Designing a minibinder against a globin domain

The target is a globin domain-containing protein from Chaetocerotales.

Target sequence: MASKVIESWKLITAIPNYEEVAGELLFKNIFTIAPEAYGLFSFSKDYDIMSNELFASQKFKKHAAGVIGTVNVAVGMLGPDLSPLADILKGLGRKHKVYGVLEAHYDIVGQALIQTLSDAMADAFSDEVKAAWGEVWGVISSTMIEGAGYRK

Starting binder sequence: DNEPLSPAEEARLRRIEAKLDTGTPMEVQIAFVQFYMFFIAVDKFNRAIDRVYRKALRRNREIVRARQ

The two are predicted to dock like this:
Amino acid sequence: MASKVIESWKLITAIPNYEEVAGELLFKNIFTIAPEAYGLFSFSKDYDIMSNELFASQKFKKHAAGVIGTVNVAVGMLGPDLSPLADILKGLGRKHKVYGVLEAHYDIVGQALIQTLSDAMADAFSDEVKAAWGEVWGVISSTMIEGAGYRK
Amino acid sequence: DNEPLSPAEEARLRRIEAKLDTGTPMEVQIAFVQFYMFFIAVDKFNRAIDRVYRKALRRNREIVRARQ
């Protein structure tokens, strides 16, 4: 599973400016799947959803690249223990809960990530690669959810 | 359009930047995520934040290329 994720991810990191490029596609998919989540982001007060002005804005670009870069860091740690990242991910989960992110939103983000990878990887995104990415997202999201503490 | 950082925010950003400059590959990758957490928490337009953002992207890309 880890090797399929690591090898397929190279197709994404080969894209010039991949953090911003893949990040924009990811957020377009998030907002398509769950437009009601748009209001959770600070840039929603300045820009219309799905507008060219939103996607050109620096706040959006840094958010989008931040998510993709975090995925990239997680992929780079799949061979070794993810323990150094776990505390950071728990903290990130706590921060997102403070901003109003619900546990169910993690499934939406997972769906959007899978769609983004499918669009970007085309035929290289086999059922086996897709399943491997589902497992990696499961670890990332469950770690963030644990940190957030939705159920005590 | 350059919202000033507090002394605490400046200190946090400088510590992150130092790790990006001199850290091991793992430390740089952790620093990238720490920058992202800083960015979402601080939510300001500031030239130092933009500079460290661009550095974080460059350093992370260097690590990715070295592994391939």

Every structure and every effect on binding described here comes from computation rather than experiment.

The first mutant carries L57H, and its predicted affinity is sharply decreased relative to the starting design. L57, in the binder's third helix, lies against the target's E19. With histidine there, the complex cannot be modelled reliably. Although E19 is charged, its side chain has a nonpolar stem, which probably suits leucine better than a rigid, polar ring.

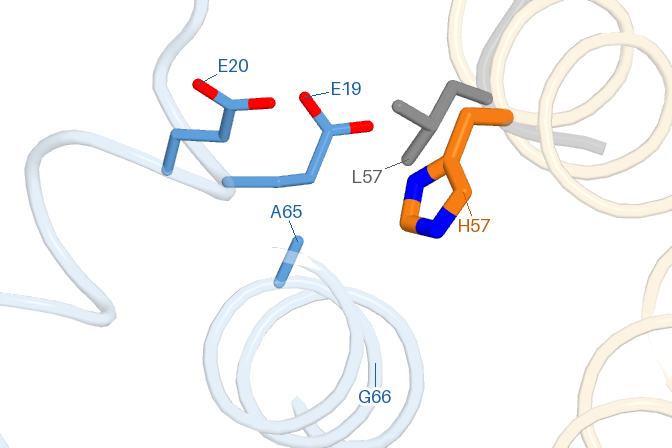
L57H near target E19, E20, A65 and G66, with the old side chain gray, the new one orange and target residues blue. Dashes in these pictures mark polar contacts in a single prediction; the text follows the consensus of the predictions, so the two can differ.

With M26L, I30E, F32V and D43W introduced together, predicted affinity falls steeply. In the binder's second helix, M26 originally touches target P84, I30 meets M77 and I88, and F32 covers G69. D43, in the following loop, forms a hydrogen bond to target S42 and a salt bridge to K59. The mutant has no dependable placement. A charge facing a nonpolar patch and a lost salt bridge are both plausible causes, but the mutations cannot be judged separately.

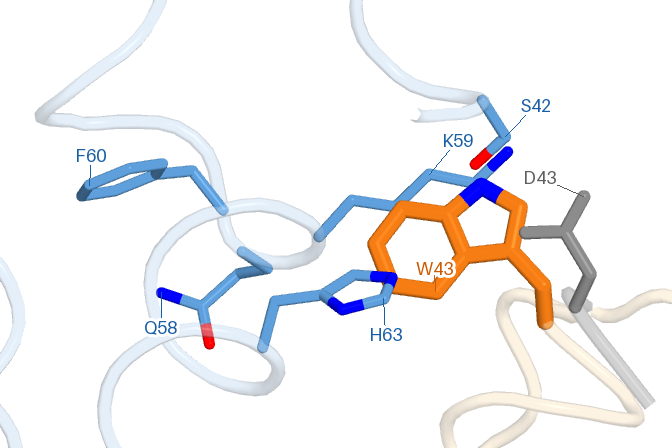
D43W, laid onto the earlier design's pose, with target S42, Q58, K59, F60 and H63.

The predicted effect of L57I on binding is detrimental. Isoleucine still touches target E19, and binder F32 gains contact with V73. However, binder Y53 loses its hydrogen bond to target E20, and binder I40 leaves K95. Isoleucine branches closer to the backbone than leucine, so shape seems to matter here as well as nonpolar character.

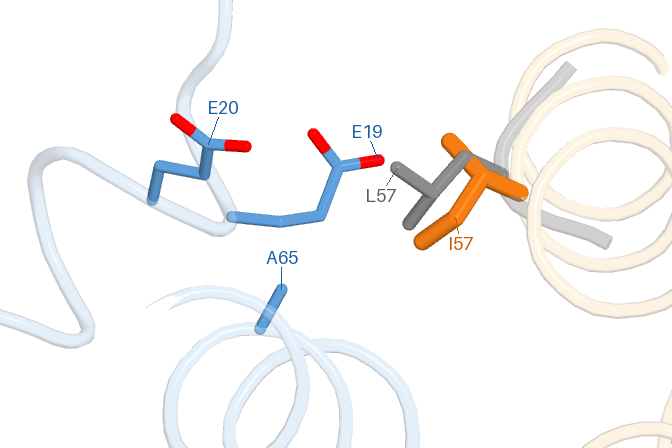
L57I with target E19, E20 and A65.

Mutating the binder by Y36E greatly decreases predicted affinity relative to the running best, still the starting design. Y36 projects from the second helix onto target H63, G66, V67 and L92. No convincing complex emerges with glutamate. It is smaller than tyrosine and charged, so it would probably cover this largely nonpolar surface poorly and be costly to remove from water.

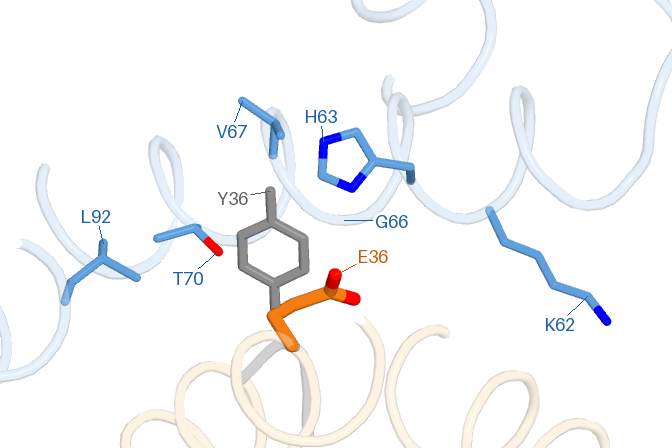
Y36E with target K62, H63, G66, V67, T70 and L92.

With Y36Q introduced, predicted affinity also drops steeply, and the binder's position is again uncertain. Glutamine resembles glutamate but is neutral, so charge alone cannot explain both results. The likelier common cause is the missing aromatic ring, whose broad face can lie over the target's G66, a residue with no side chain.

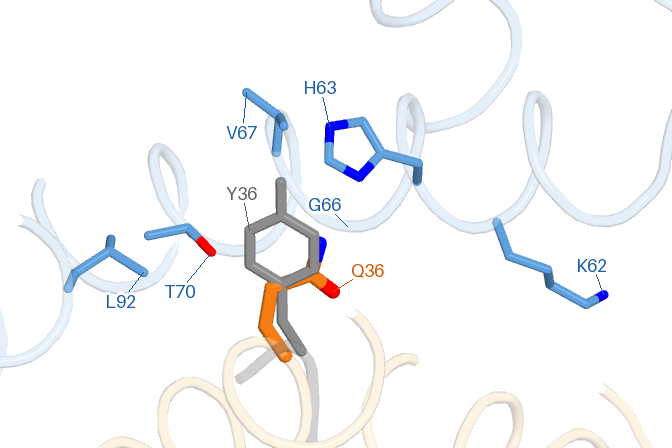
Y36Q with target K62, H63, G66, V67, T70 and L92.

I30F has an unfavorable predicted effect on binding. Phenylalanine reaches the same target residues as isoleucine, M77 and I88. Binder F45 picks up target K62, but binder M26 loses P84 and binder A41 loses K95. The larger ring may shift the helix enough to loosen contacts at both ends.

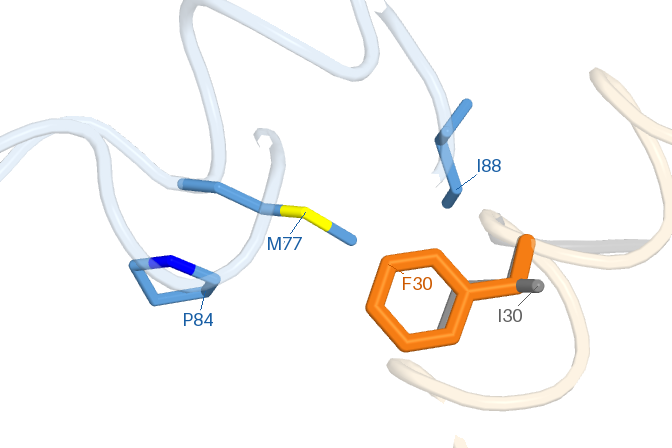
I30F with target M77, P84 and I88.

The mutant combining I30T, F32H, Y36R and F39Y has far lower predicted affinity than the running best. The original side chains form a nonpolar stripe along the second helix, running from target M77 and I88, past G69 and G66, to where binder F39 meets K59, K62 and H63. Every replacement is more polar, and no trustworthy arrangement results. Losing Y36 might suffice, so little can be concluded about the other positions.

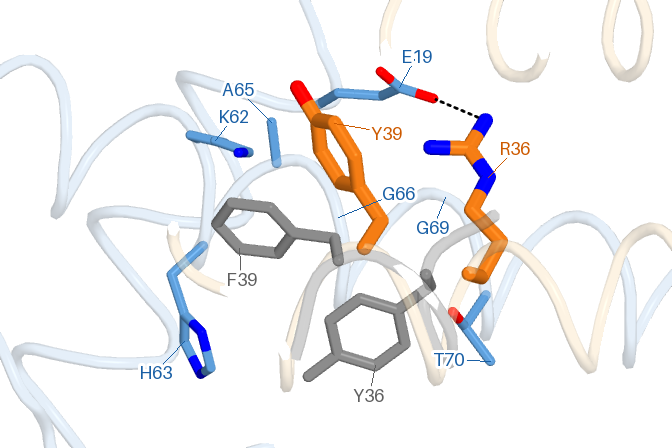
Y36R and F39Y with target E19, K62, H63, A65, G66, G69 and T70.

With Q29L introduced, predicted affinity falls a long way. Q29, early in the second helix, rests against target V73. Leucine would seem a natural partner for valine, yet the mutant cannot be placed with confidence. The contacts do not explain this result.

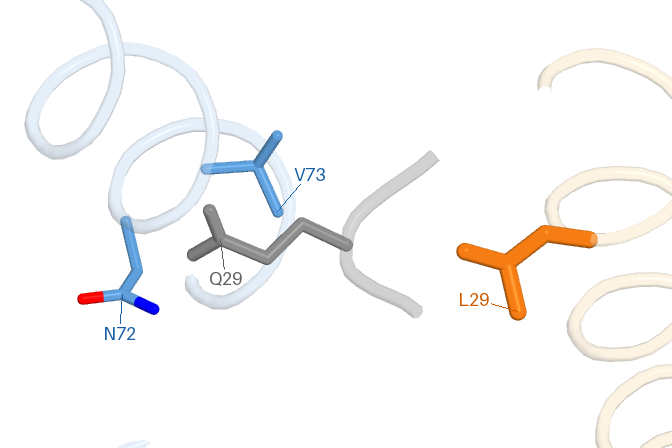
Q29L, laid onto the earlier design's pose, with target N72 and V73.

The effect of V64T on binding is predicted to be favorable. V64, late in the third helix, touches target T13. Threonine has nearly the same shape but carries a hydroxyl, which forms a hydrogen bond to target N72. Binder N60 also gains a hydrogen bond to the backbone of G69, and binder F32 and F45 reach V73 and K62 respectively, while binder I40 and A41 slip away from K95. Adding a polar partner without adding bulk probably accounts for the gain. V64T is carried forward, and this mutant becomes the running best.

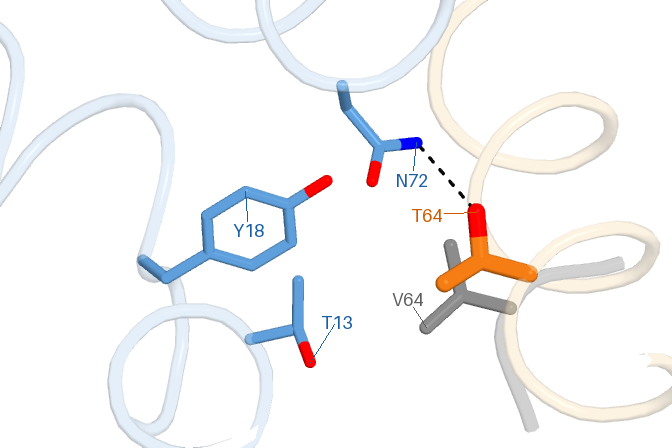
V64T with target T13, Y18 and N72.

Adding N60H to the binder decreases predicted affinity relative to the new running best. N60, a helical turn before T64, forms hydrogen bonds to target N72 and the G69 backbone. Histidine touches both residues but keeps only the bond to N72. Binder F32 also loses V73, and binder F45 loses Q58 and K62. The rigid ring may fit awkwardly enough to disturb the wider interface.

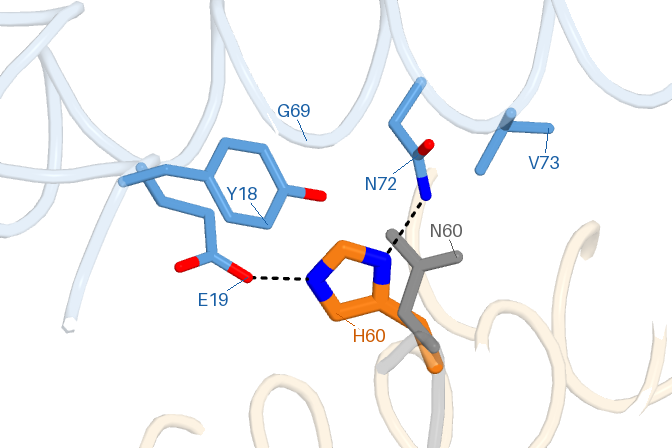
N60H with target Y18, E19, G69, N72 and V73.

With I63V introduced, predicted affinity holds about steady. Neither side chain at this third-helix position makes lasting contact with the target, which is consistent with a small trim mattering little. Binder I40 regains target K95 without evident benefit, and the mutation is not kept.

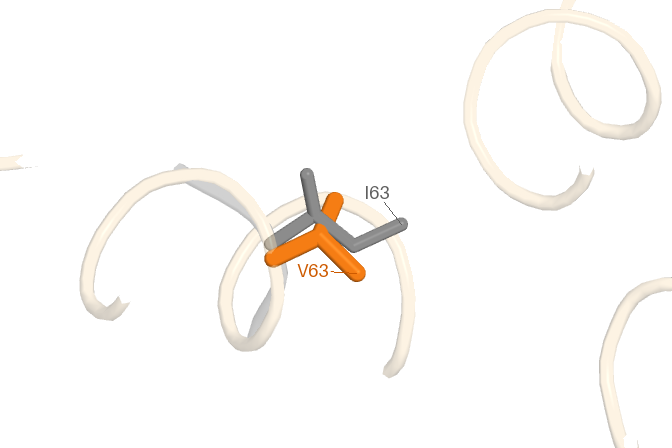
I63V, with no target residue close enough to be drawn.

The predicted effect of Q68E is detrimental. Q68, the binder's last residue, lies against target K10 and forms a hydrogen bond to T13. Glutamate loses that bond and only grazes K10, so the opposite charges yield no salt bridge. The glutamine amide can donate a hydrogen bond where a carboxylate cannot, which may explain the preference.

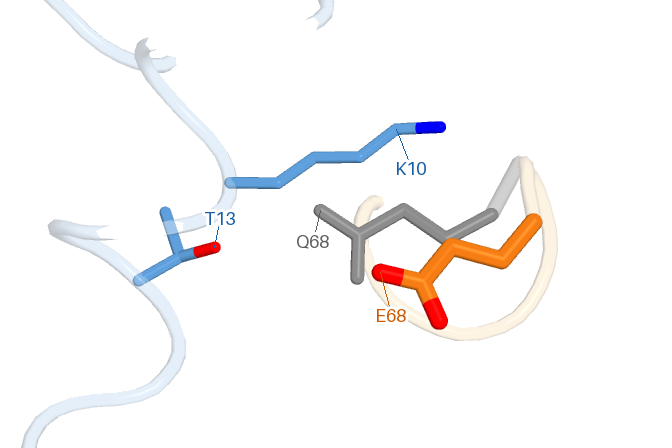
Q68E with target K10 and T13.

The mutant with Y36T, Y53F, R61Y and R67T shows greatly decreased predicted affinity. In the running best, Y36 forms a hydrogen bond to target H63 and covers G66 and V67, whereas threonine reaches only G66. F53 keeps the tyrosine's contacts with target K62 and A65 and adds G66. Y61 gives up the arginine's hydrogen bond to N17 and salt bridge to E19, and T67 no longer reaches G76. Elsewhere, binder I40 gains H63 but loses its backbone hydrogen bond to Y99, and binder R12 approaches the like-charged target K95. The changes at 36 and 61 look most costly, though neither is isolated here.

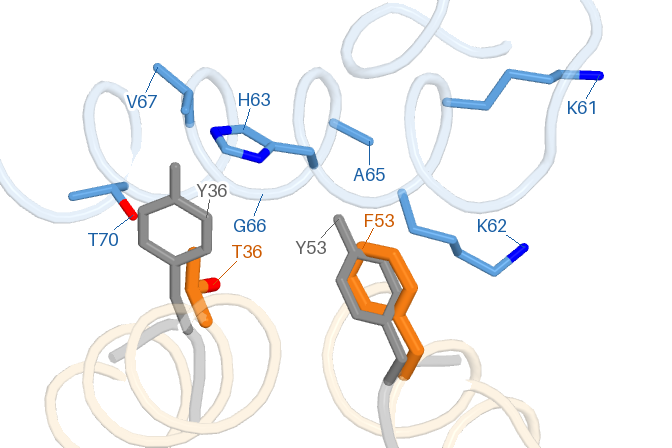
Y36T and Y53F with target K61, K62, H63, A65, G66, V67 and T70.

With M26R introduced, predicted affinity falls sharply. Methionine rests on target P84, while arginine merely brushes P84 and M77. Binder F45 loses target Q58 and K62, although binder T64 gains T13. The charged end of arginine probably favors water over this nonpolar patch, weakening the hold at the start of the second helix.

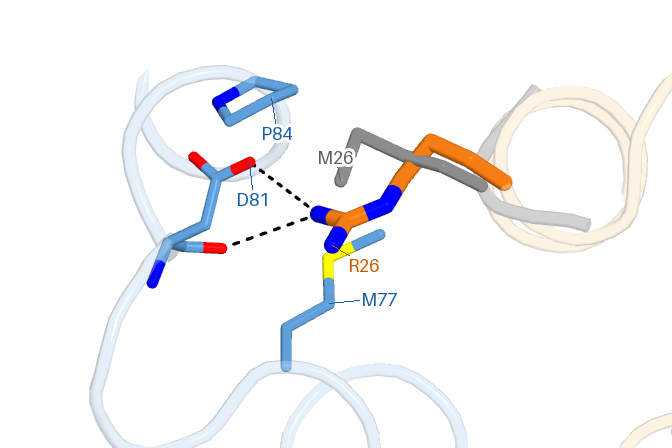
M26R with target M77, D81 and P84.

Q29L, now made alongside T64, again has a strongly detrimental predicted effect. Glutamine still touches target V73 in the running best, and leucine again leaves the binding mode unresolved. The reason remains unclear, but the preference holds in both backgrounds.

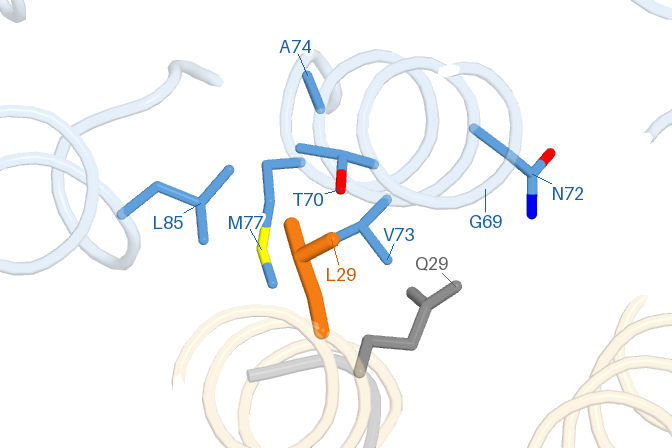
Q29L, laid onto the earlier design's pose, with target G69, T70, N72, V73, A74, M77 and L85.

Combining F39Q, A41E, V42T and N60L on the binder increases predicted affinity relative to the running best. Near the end of the second helix, Q39 keeps the phenylalanine's contact with target K62 but gives up H63. A41 only skims target K95 and Y99, whereas E41 lies along K95 and forms a salt bridge with it. Position 42 stays clear of the target. L60 exchanges the asparagine's hydrogen bonds for close contact with target G69, N72 and V73, so those bonds are dispensable in this combination, and leucine may fit where histidine does not.

The neighbors adjust too. Binder Q29 reaches target M77, binder I40 meets H63, and binder F45 moves from Q58 to K59. The hydrogen bonds from binder Y36 to H63 and from the I40 backbone to Y99 disappear. The salt bridge and added nonpolar contact plausibly outweigh the losses, but no single mutation can take the credit. All four are kept.

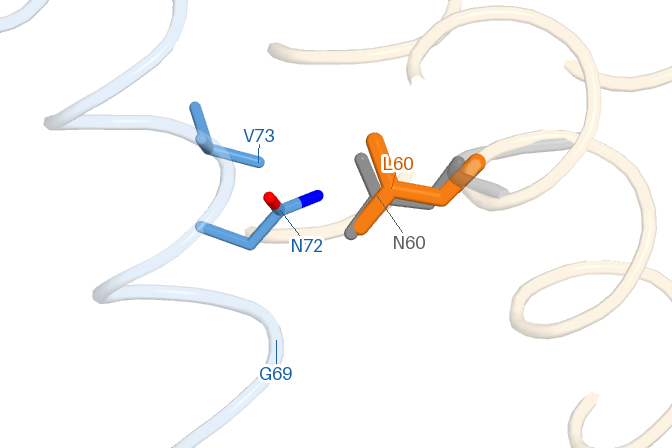
N60L with target G69, N72 and V73.

This mutant is the best design overall. It carries F39Q, A41E, V42T, N60L and V64T, has a confidently modelled interface, and is predicted to bind better than the starting design.

Final binder sequence: DNEPLSPAEEARLRRIEAKLDTGTPMEVQIAFVQFYMFQIETDKFNRAIDRVYRKALRRLREITRARQ

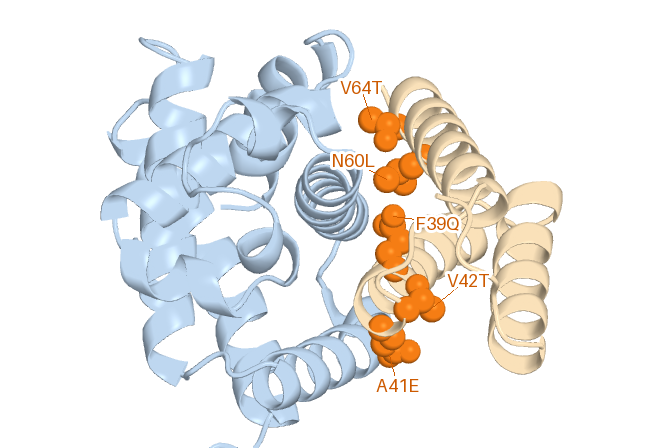
The whole final complex, with the target pale blue, the binder pale orange and side chains that differ from the start as orange spheres.

The predictions favor a largely nonpolar second helix with closely fitted side chains: methionine at 26 against target M77 and P84, isoleucine at 30 against I88, and above all tyrosine at 36 over G66 and V67. Binder F32, V33, M37 and I40 complete this face, and position 29 prefers glutamine to leucine. In the third helix, the predictions favor leucine at 57 beside target E19, a small hydroxyl-bearing side chain at 64 for N72, and glutamine at the terminal position 68 for T13. Leucine at 60 is supported only in combination.

Around this core, the best model pairs binder E41, D43 and D50 with target K95, K59 and K62 respectively, and binder R61 and Y53 with target E19 and E20, though none of these pairs is tested alone. The predictions argue against charge at 26, smaller polar residues at 36, rings at 30, 57 and 60, isoleucine at 57, and glutamate at 68. Matching the target's general chemistry appears to be insufficient unless the side chain's shape also fits.